Editing a nanobody against a SiaC family protein

The starting design is a nanobody modelled against a SiaC family regulatory phosphoprotein domain-containing protein from Desulfosporosinus. Its framework and CDR2 rest against a target helix, while CDR3 runs along a neighbouring loop and strand.

Target: MERLFIKESKSTPLVDFDSDKGLLVLKGQSYPEDPFAFFKPIIEWVKEYLASNPKTVSLEFTLTYINTSSSKCIMMLLDILEESFDKGLTIDLKWFCNEENEYEQECAQEFQEDYTFPFEIVLV

Starting design: EVQLVESGGGLVQTGDSLRLSCAASGSIIGAIAMAWFRQAPGKQRELVARVKKDGSTKYADFAKVRFTISRDTAKQTVYLQMSSLRPEDTAVYYCAVYTNTEVYWGQGTQVTVSS

Structure prediction before any mutation:
């Protein structure tokens, strides 16, 4: 399928979802005025991608700030991935956090607690 | 290294019950959950049930009524009680132990349900 690329802005992350590499990247901050409008095409892309039955998927998140509404949308995305994991998909997520920033680490840990697929918090 | 040993599989008839056991050898460091998966011929491996460290559980739709997952923390053992077995439940059943970065799998135990 076509690569999904959305350039980062002050309030929205870079989105680089590459089905050829099996690599899904989110990087930056997320507090858009309309979070559903921003994340809807992202979630729909992932649903279509997973419907093609990939064997493995890797995710790399570097999210320095996420507001509550963006967190809900990201949980919707990860819920879809967990369901595919439960049906045999091999998944790994690396969530990169600044080692000196406890807020970023606690945020990533809260997501990690909700999921059972391989989910590594990487301190950088 | 963790080794997982499943037992309790076998050939049974429709309507029968079976209890699967999975014992972990060695230390389970960083374990967050234990689970049962199954794989029928020609299908992908699928979750049957999972129990997290805090005791919370998740069941596949086909398992919610008929199967119960439980654990014995002292013995490092997870169980799957299966009731009202059907031919569609015929599969190799795998034990899994989850850490944040890895999933460890057992070798599997065959369950065959005849008409």
């Amino acid at each position: 399928m076509e690569r999904l690329f959305i350039k980062e802005s002050k309030s929205t992350p870079l989105v680089d979802f590459d089905s050829d590499k099996g690599l899904l990247v989110l990087k930056g901050q997320s507090y858009p005025e309309d979070p559903f409008a921003f994340f809807k095409p992202i979630i729909e892309w992932v649903k279509e991608y997973l419907a093609s039955n990939p064997k493995t998927v890797s995710l790399e998140f570097t999210l320095t700030y996420i507001n509550t509404s963006s967190s809900k949308c990201i949980m919707m995305l990860l819920d879809i991935l967990e369901e595919s994991f439960d049906k045999g998909l091999t998944i790994d997520l690396k969530w990169f956090c600044n080692e000196e920033n406890e807020y970023e680490q606690e945020c990533a840990q809260e997501f990690q607690e909700d999921y059972t697929f391989p989910f590594e918090i990487v301190l950088v | 290294e963790v080794q997982l040993v499943e037992s309790g599989g076998g050939l049974v008839q429709t309507g029968d019950s079976l209890r699967l056991s999975c014992a972990a050898s060695g230390s389970i460091i960083g374990a967050i959950a234990m689970a049962w998966f199954r794989q029928a011929p020609g299908k992908q491996r699928e979750l049957v049930a999972r129990v997290k460290k805090d005791g919370s559980t998740k069941y596949a739709d086909f398992a919610k009524v008929r199967f119960t997952i439980s654990r014995d923390t002292a013995k490092q053992t997870v169980y799957l009680q299966m009731s009202s077995l059907r031919p569609e439940d015929t599969a190799v059943y795998y034990c899994a132990v989850y850490t944040n970065t890895e999933v460890y799998w057992g070798q599997g135990t065959q369950v065959t349900v005849s008409s």

Numbering is sequential along each chain and follows no antibody scheme. On the helix, target Asp86 meets binder Phe37 and Leu47 and forms salt bridges with binder Arg50 and Lys58. Binder Tyr98 and Val103 cover target Phe85, Thr116 and Pro118, and binder Asn100 pairs its backbone with target Phe119.

Nothing is measured in a lab: a model predicts the structures, and its rating of the interface decides each effect. Each step edits the parent sequence, meaning the best design so far.

1. Q: What happens with Ile32 to Phe in CDR1 and Asn100 to Tyr in CDR3? A: Predicted binding is far weaker. In the parent sequence, Ile32 grazes target Tyr115, while Asn100 lies against target Gln112 and bonds to the strand. The variant cannot be placed reliably, so its contacts offer no explanation, and neither edit can be blamed alone.

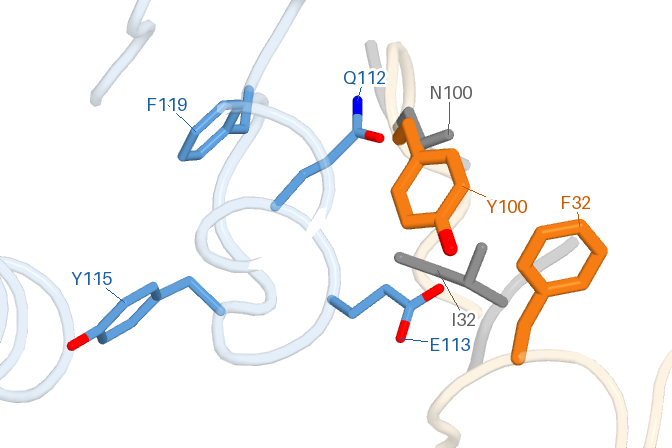
Ile32 to Phe and Asn100 to Tyr near target Gln112, Glu113, Tyr115 and Phe119, with old side chains gray, new ones orange and target residues blue. Only one of the repeated predictions is pictured each time, with dashes for its possible hydrogen bonds; the text counts only contacts that most of the models share.

2. Q: How does Ile32 to Val fare? A: It ranks much lower. The shorter side chain gives up the light touch on target Tyr115, and binder Arg45 loses its backbone hydrogen bond to target Gly88. That distant loss suggests a shift in how the nanobody sits.

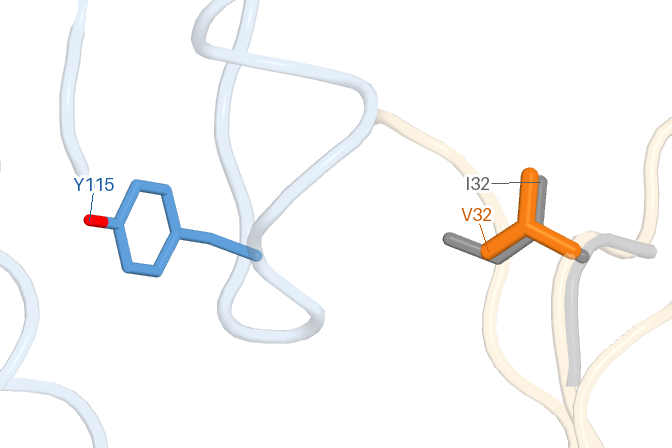
Ile32 to Val beside target Tyr115.

3. Q: What about Arg50 to Pro in CDR2, together with Asn100 to Tyr? A: Predicted affinity falls sharply, and the model finds no dependable placement. Proline cannot make arginine's salt bridges to target Glu82 and Asp86, and it may distort the backbone. The tyrosine, replacing a residue beside target Gln112 and Phe119, could also contribute.

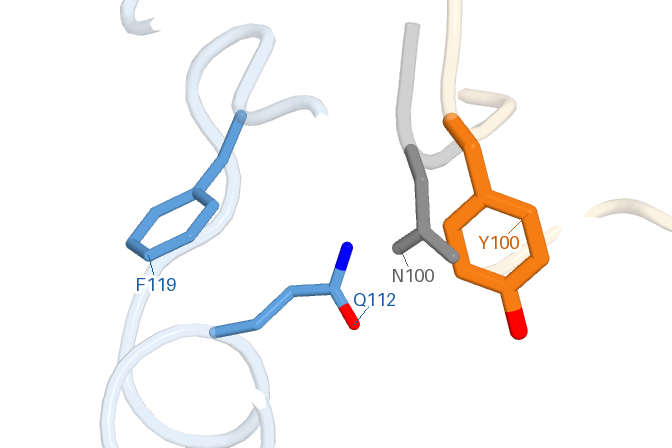
Asn100 to Tyr near target Gln112 and Phe119, with the variant overlaid on the parent's pose.

4. Q: What comes of pairing Ala31 to Leu with Ile32 to Val? A: Predicted binding is improved, and both edits enter the parent sequence. Val32 now rests on target Thr116, although the bond from binder Arg45 to target Gly88 and the contact from binder Asn100 to target Gln112 disappear. Only Leu31 separates this variant from step 2, so it makes the difference when valine is present. Neither alanine nor leucine holds a target contact, which suggests an effect on the shape of CDR1.

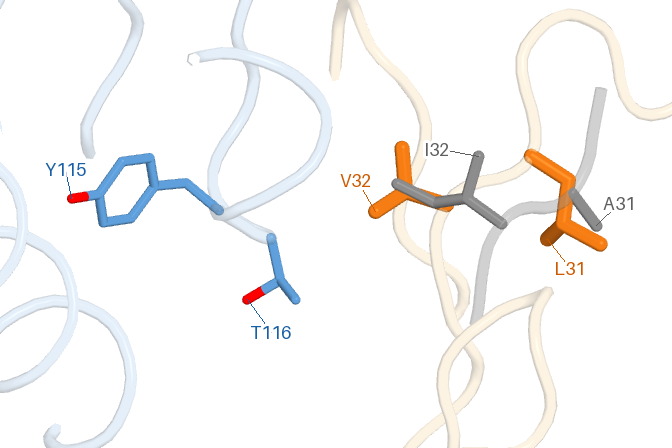
Ala31 to Leu and Ile32 to Val near target Tyr115 and Thr116.

5. Q: What does Arg50 to Tyr do? A: The design is far less likely to bind, by the model. Arginine lies against target Thr116 and pairs with target Glu82 and Asp86, whereas the variant has no reliable pose. A rigid aromatic ring may fit poorly where a flexible chain sat.

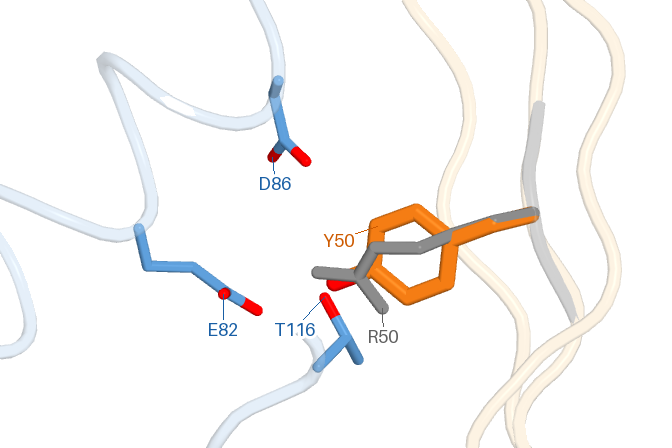
Arg50 to Tyr, overlaid on the parent's pose, near target Glu82, Asp86 and Thr116.

6. Q: How does Val32 to Thr compare? A: Predicted binding is greatly reduced. Valine's contact with target Thr116 goes, and nothing steady replaces it. Threonine is about the same size but swaps a methyl for a hydroxyl, so this spot probably favors a nonpolar surface.

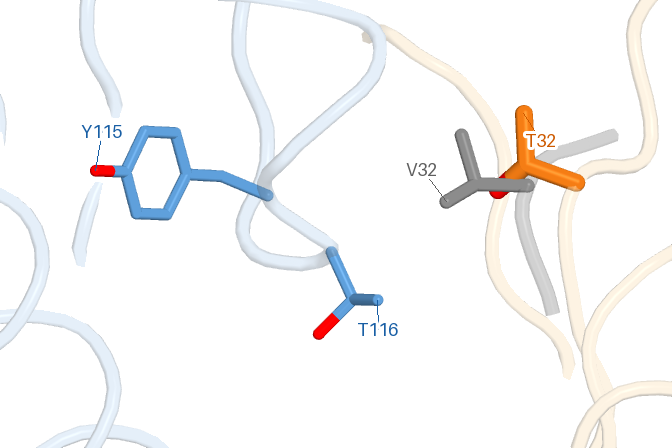
Val32 to Thr near target Tyr115 and Thr116.

7. Q: What follows from Ile29 to Thr in CDR1? A: Predicted affinity rises, and Thr29 joins the parent sequence. Neither side chain has a lasting target contact, and binder Arg50 loses its salt bridge to target Glu82. The contacts do not explain the gain.

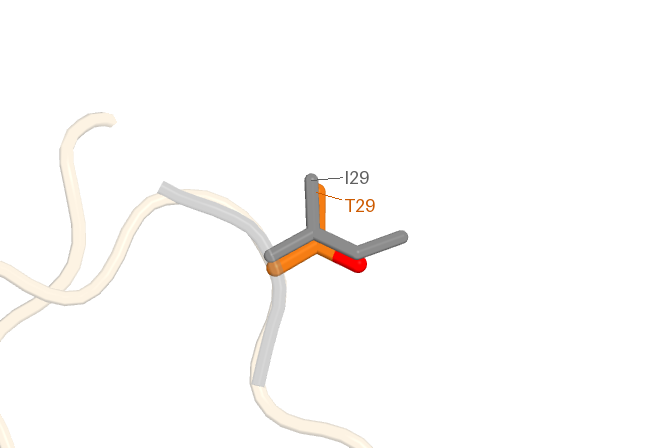
Ile29 to Thr, with no target residue near enough to draw.

8. Q: What is the effect of Tyr98 to Val in CDR3? A: Predicted binding is stronger, and Val98 is carried forward. Tyrosine lies on target Phe85 and Thr116, while valine nestles against target Phe85, Phe117 and Pro118. Binder Arg50 also gains salt bridges to target Glu82 and Asp86 and a hydrogen bond to target Thr116. The compact side chain may fit this hydrophobic patch better and leave room for the arginine to settle.

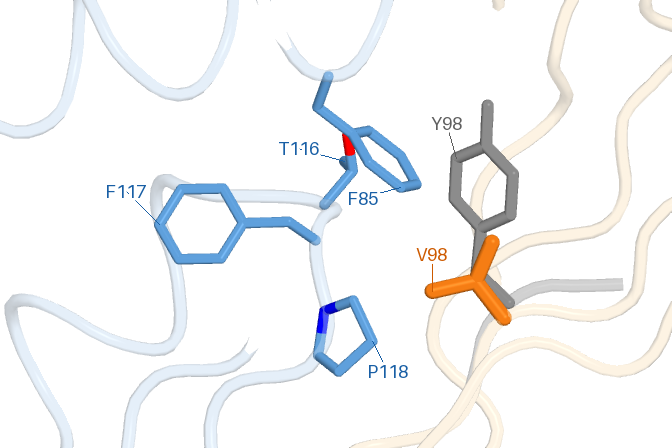
Tyr98 to Val among target Phe85, Thr116, Phe117 and Pro118.

9. Q: Where does Val32 to Tyr leave the design? A: It ranks far lower. Tyrosine keeps the contact with target Thr116, reaches target Gln112 and Phe119, and hydrogen-bonds to the target backbone at Gln112 and Tyr115. However, binder Val98 leaves target Phe117, and binder Asn100 loses hydrogen bonds to target Phe119 and Glu120. The ring seems to make its contacts at the expense of CDR3.

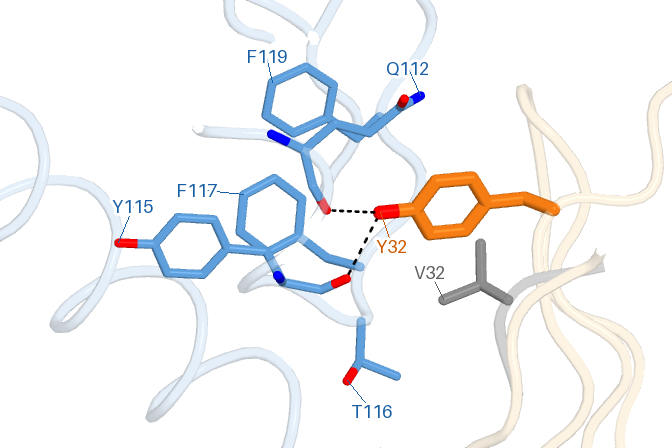
Val32 to Tyr among target Gln112, Tyr115, Thr116, Phe117 and Phe119.

10. Q: What happens with Asn100 to Pro plus Val103 to Ile? A: Predicted binding is reduced. Pro100 keeps the backbone bond to target Phe119 but loses asparagine's side-chain bond there and the backbone bond to target Glu120. Ile103 touches target Phe85 and Pro118 as valine does, yet binder Val98 comes away from target Phe85 and Phe117. Proline's missing backbone NH or isoleucine's extra bulk could be responsible.

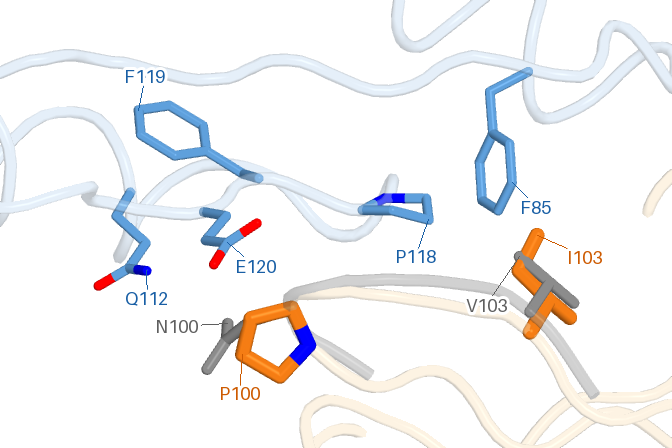
Asn100 to Pro and Val103 to Ile near target Phe85, Gln112, Pro118, Phe119 and Glu120.

11. Q: How does Lys58 to His in CDR2 fare? A: Predicted binding is essentially unchanged, and the parent sequence keeps lysine. The salt bridge to target Asp86 gives way to a glancing contact, so that charge pair appears to contribute little.

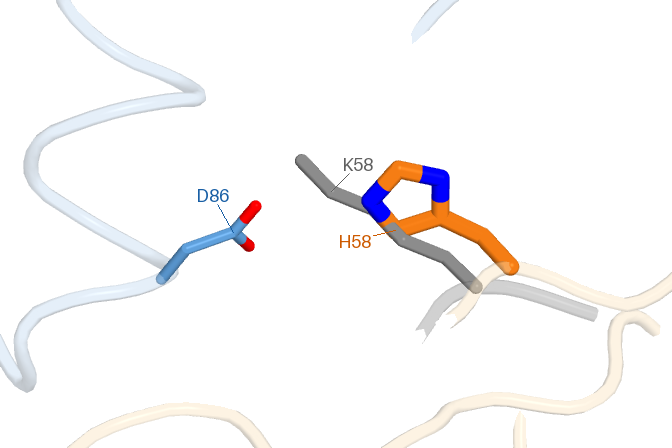
Lys58 to His beside target Asp86.

12. Q: What does Arg50 to Leu do? A: It ranks about level, and arginine stays. Leucine still rests on target Thr116 but lacks arginine's hydrogen bond and salt bridges. Binder Lys58 picks up a salt bridge to target Glu82 and a hydrogen bond to target Thr116, while binder Phe37 reaches target Phe85. These neighbours may make up for the loss.

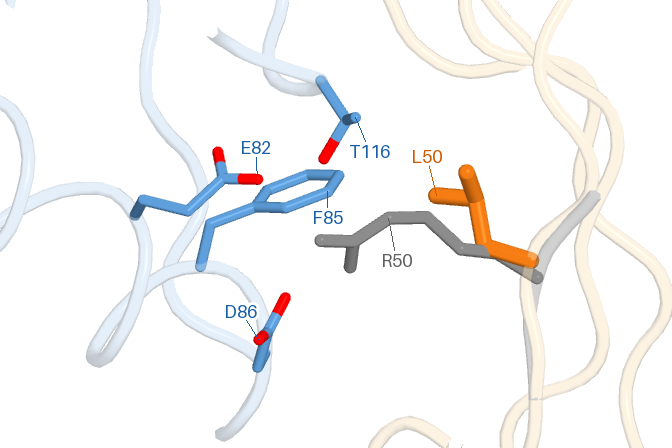
Arg50 to Leu near target Glu82, Phe85, Asp86 and Thr116.

13. Q: What about Val32 to Leu? A: Predicted affinity falls. Leucine only brushes target Tyr115, Phe117, Pro118 and Phe119, and binder Ala33 takes over the contact with target Thr116. Being nonpolar is apparently not enough here without a suitable size and shape.

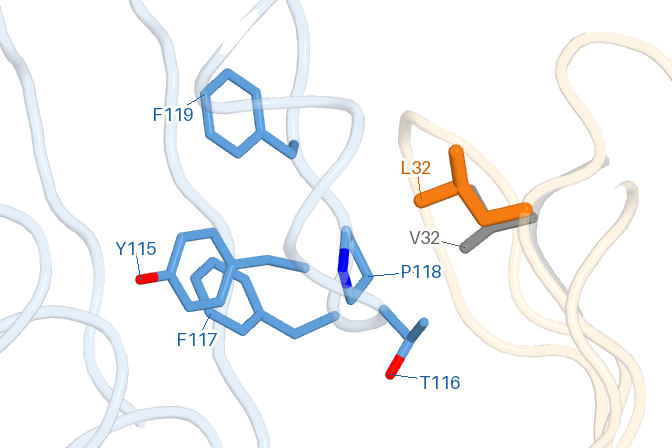
Val32 to Leu near target Tyr115, Thr116, Phe117, Pro118 and Phe119.

14. Q: How does Arg50 to Trp compare? A: Predicted binding is weaker. Tryptophan lies against target Thr116 but loses the hydrogen bond to it and the salt bridges to target Glu82 and Asp86. The compensating contacts seen with leucine do not appear, perhaps because the bulky ring keeps its neighbours from adjusting.

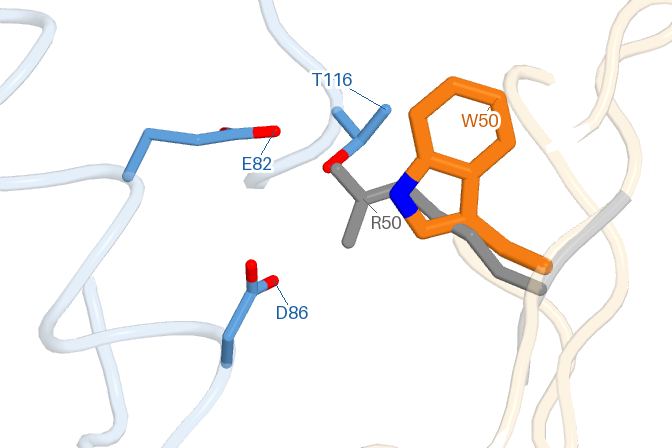
Arg50 to Trp near target Glu82, Asp86 and Thr116.

15. Q: What comes of Asn100 to Phe? A: Predicted affinity holds roughly steady, and asparagine is retained. Phenylalanine keeps the backbone pairing with target Phe119 and Glu120, trading a side-chain hydrogen bond for contact with target Gln112. This position seems to work mainly through its backbone.

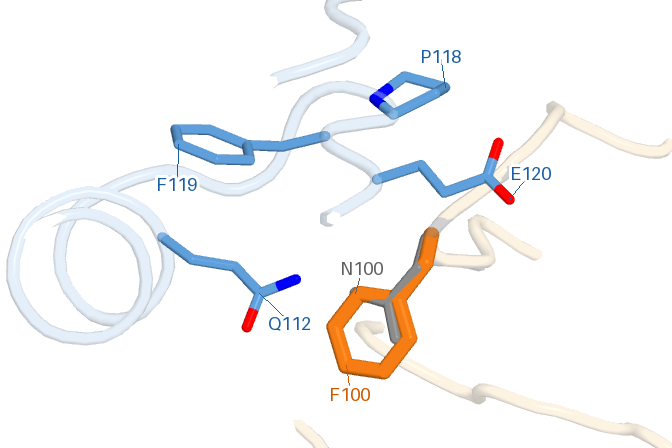
Asn100 to Phe near target Gln112, Pro118, Phe119 and Glu120.

16. Q: What is the effect of Val98 to Pro? A: Predicted binding is about the same, so valine remains. Proline keeps the contact with target Phe85 but not with Phe117 or Pro118. Side-chain hydrogen bonds from binder Arg50 to target Thr116 and from binder Asn100 to target Phe119 also go. A small nonpolar residue against target Phe85 may be sufficient.

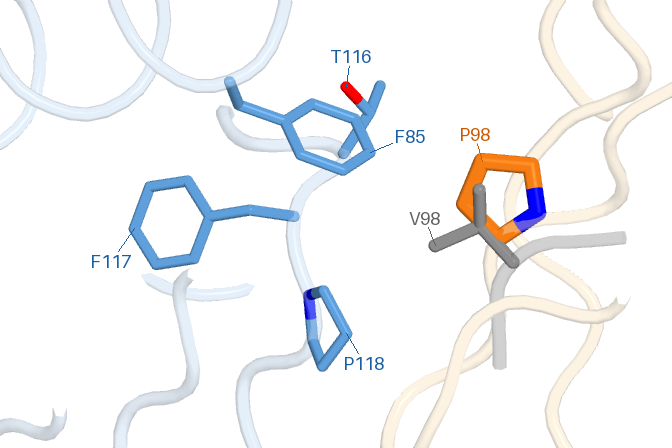
Val98 to Pro among target Phe85, Thr116, Phe117 and Pro118.

The best design overall is the parent sequence from step 8, carrying Ile29 to Thr, Ala31 to Leu, Ile32 to Val and Tyr98 to Val. It ranks far higher than the start, and the model is confident in its interface.

Final design: EVQLVESGGGLVQTGDSLRLSCAASGSITGLVAMAWFRQAPGKQRELVARVKKDGSTKYADFAKVRFTISRDTAKQTVYLQMSSLRPEDTAVYYCAVVTNTEVYWGQGTQVTVSS

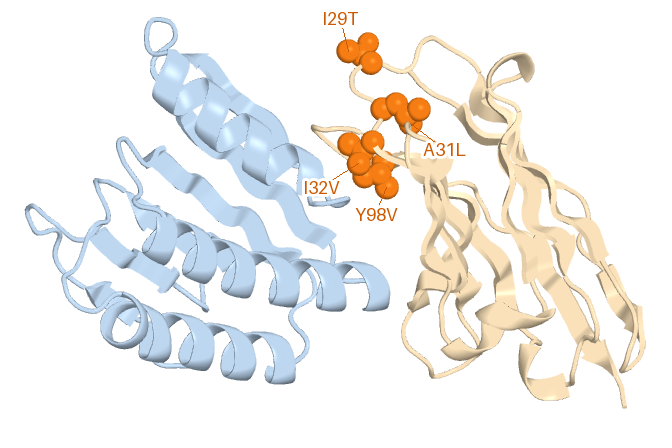
The whole final complex, with the target pale blue, the binder pale orange and side chains that differ from the start as orange spheres.

What does this target want from a binder? The predictions favor compact nonpolar side chains on the patch formed by target Phe85 and Thr116 through Pro118. That means valine or proline at binder position 98, alongside Val103, and valine at position 32 provided Leu31 accompanies it. Binder Thr29 is also favored, despite having no steady target contact.

Along target Phe119 and Glu120, the predictions favor backbone pairing from binder position 100, which asparagine and phenylalanine both supply. At the acidic helix, binder Phe37 and Leu47, never edited, meet target Asp86. Binder Arg50 and Lys58 complement the negative charge there, though either Leu50 or His58 serves about as well.

By the model, the choices to avoid are aromatic rings at binder position 50, a polar or larger replacement for Val32, and Pro100 combined with Ile103. New contacts appear to be a poor trade when they loosen CDR3 from the target's loop and strand.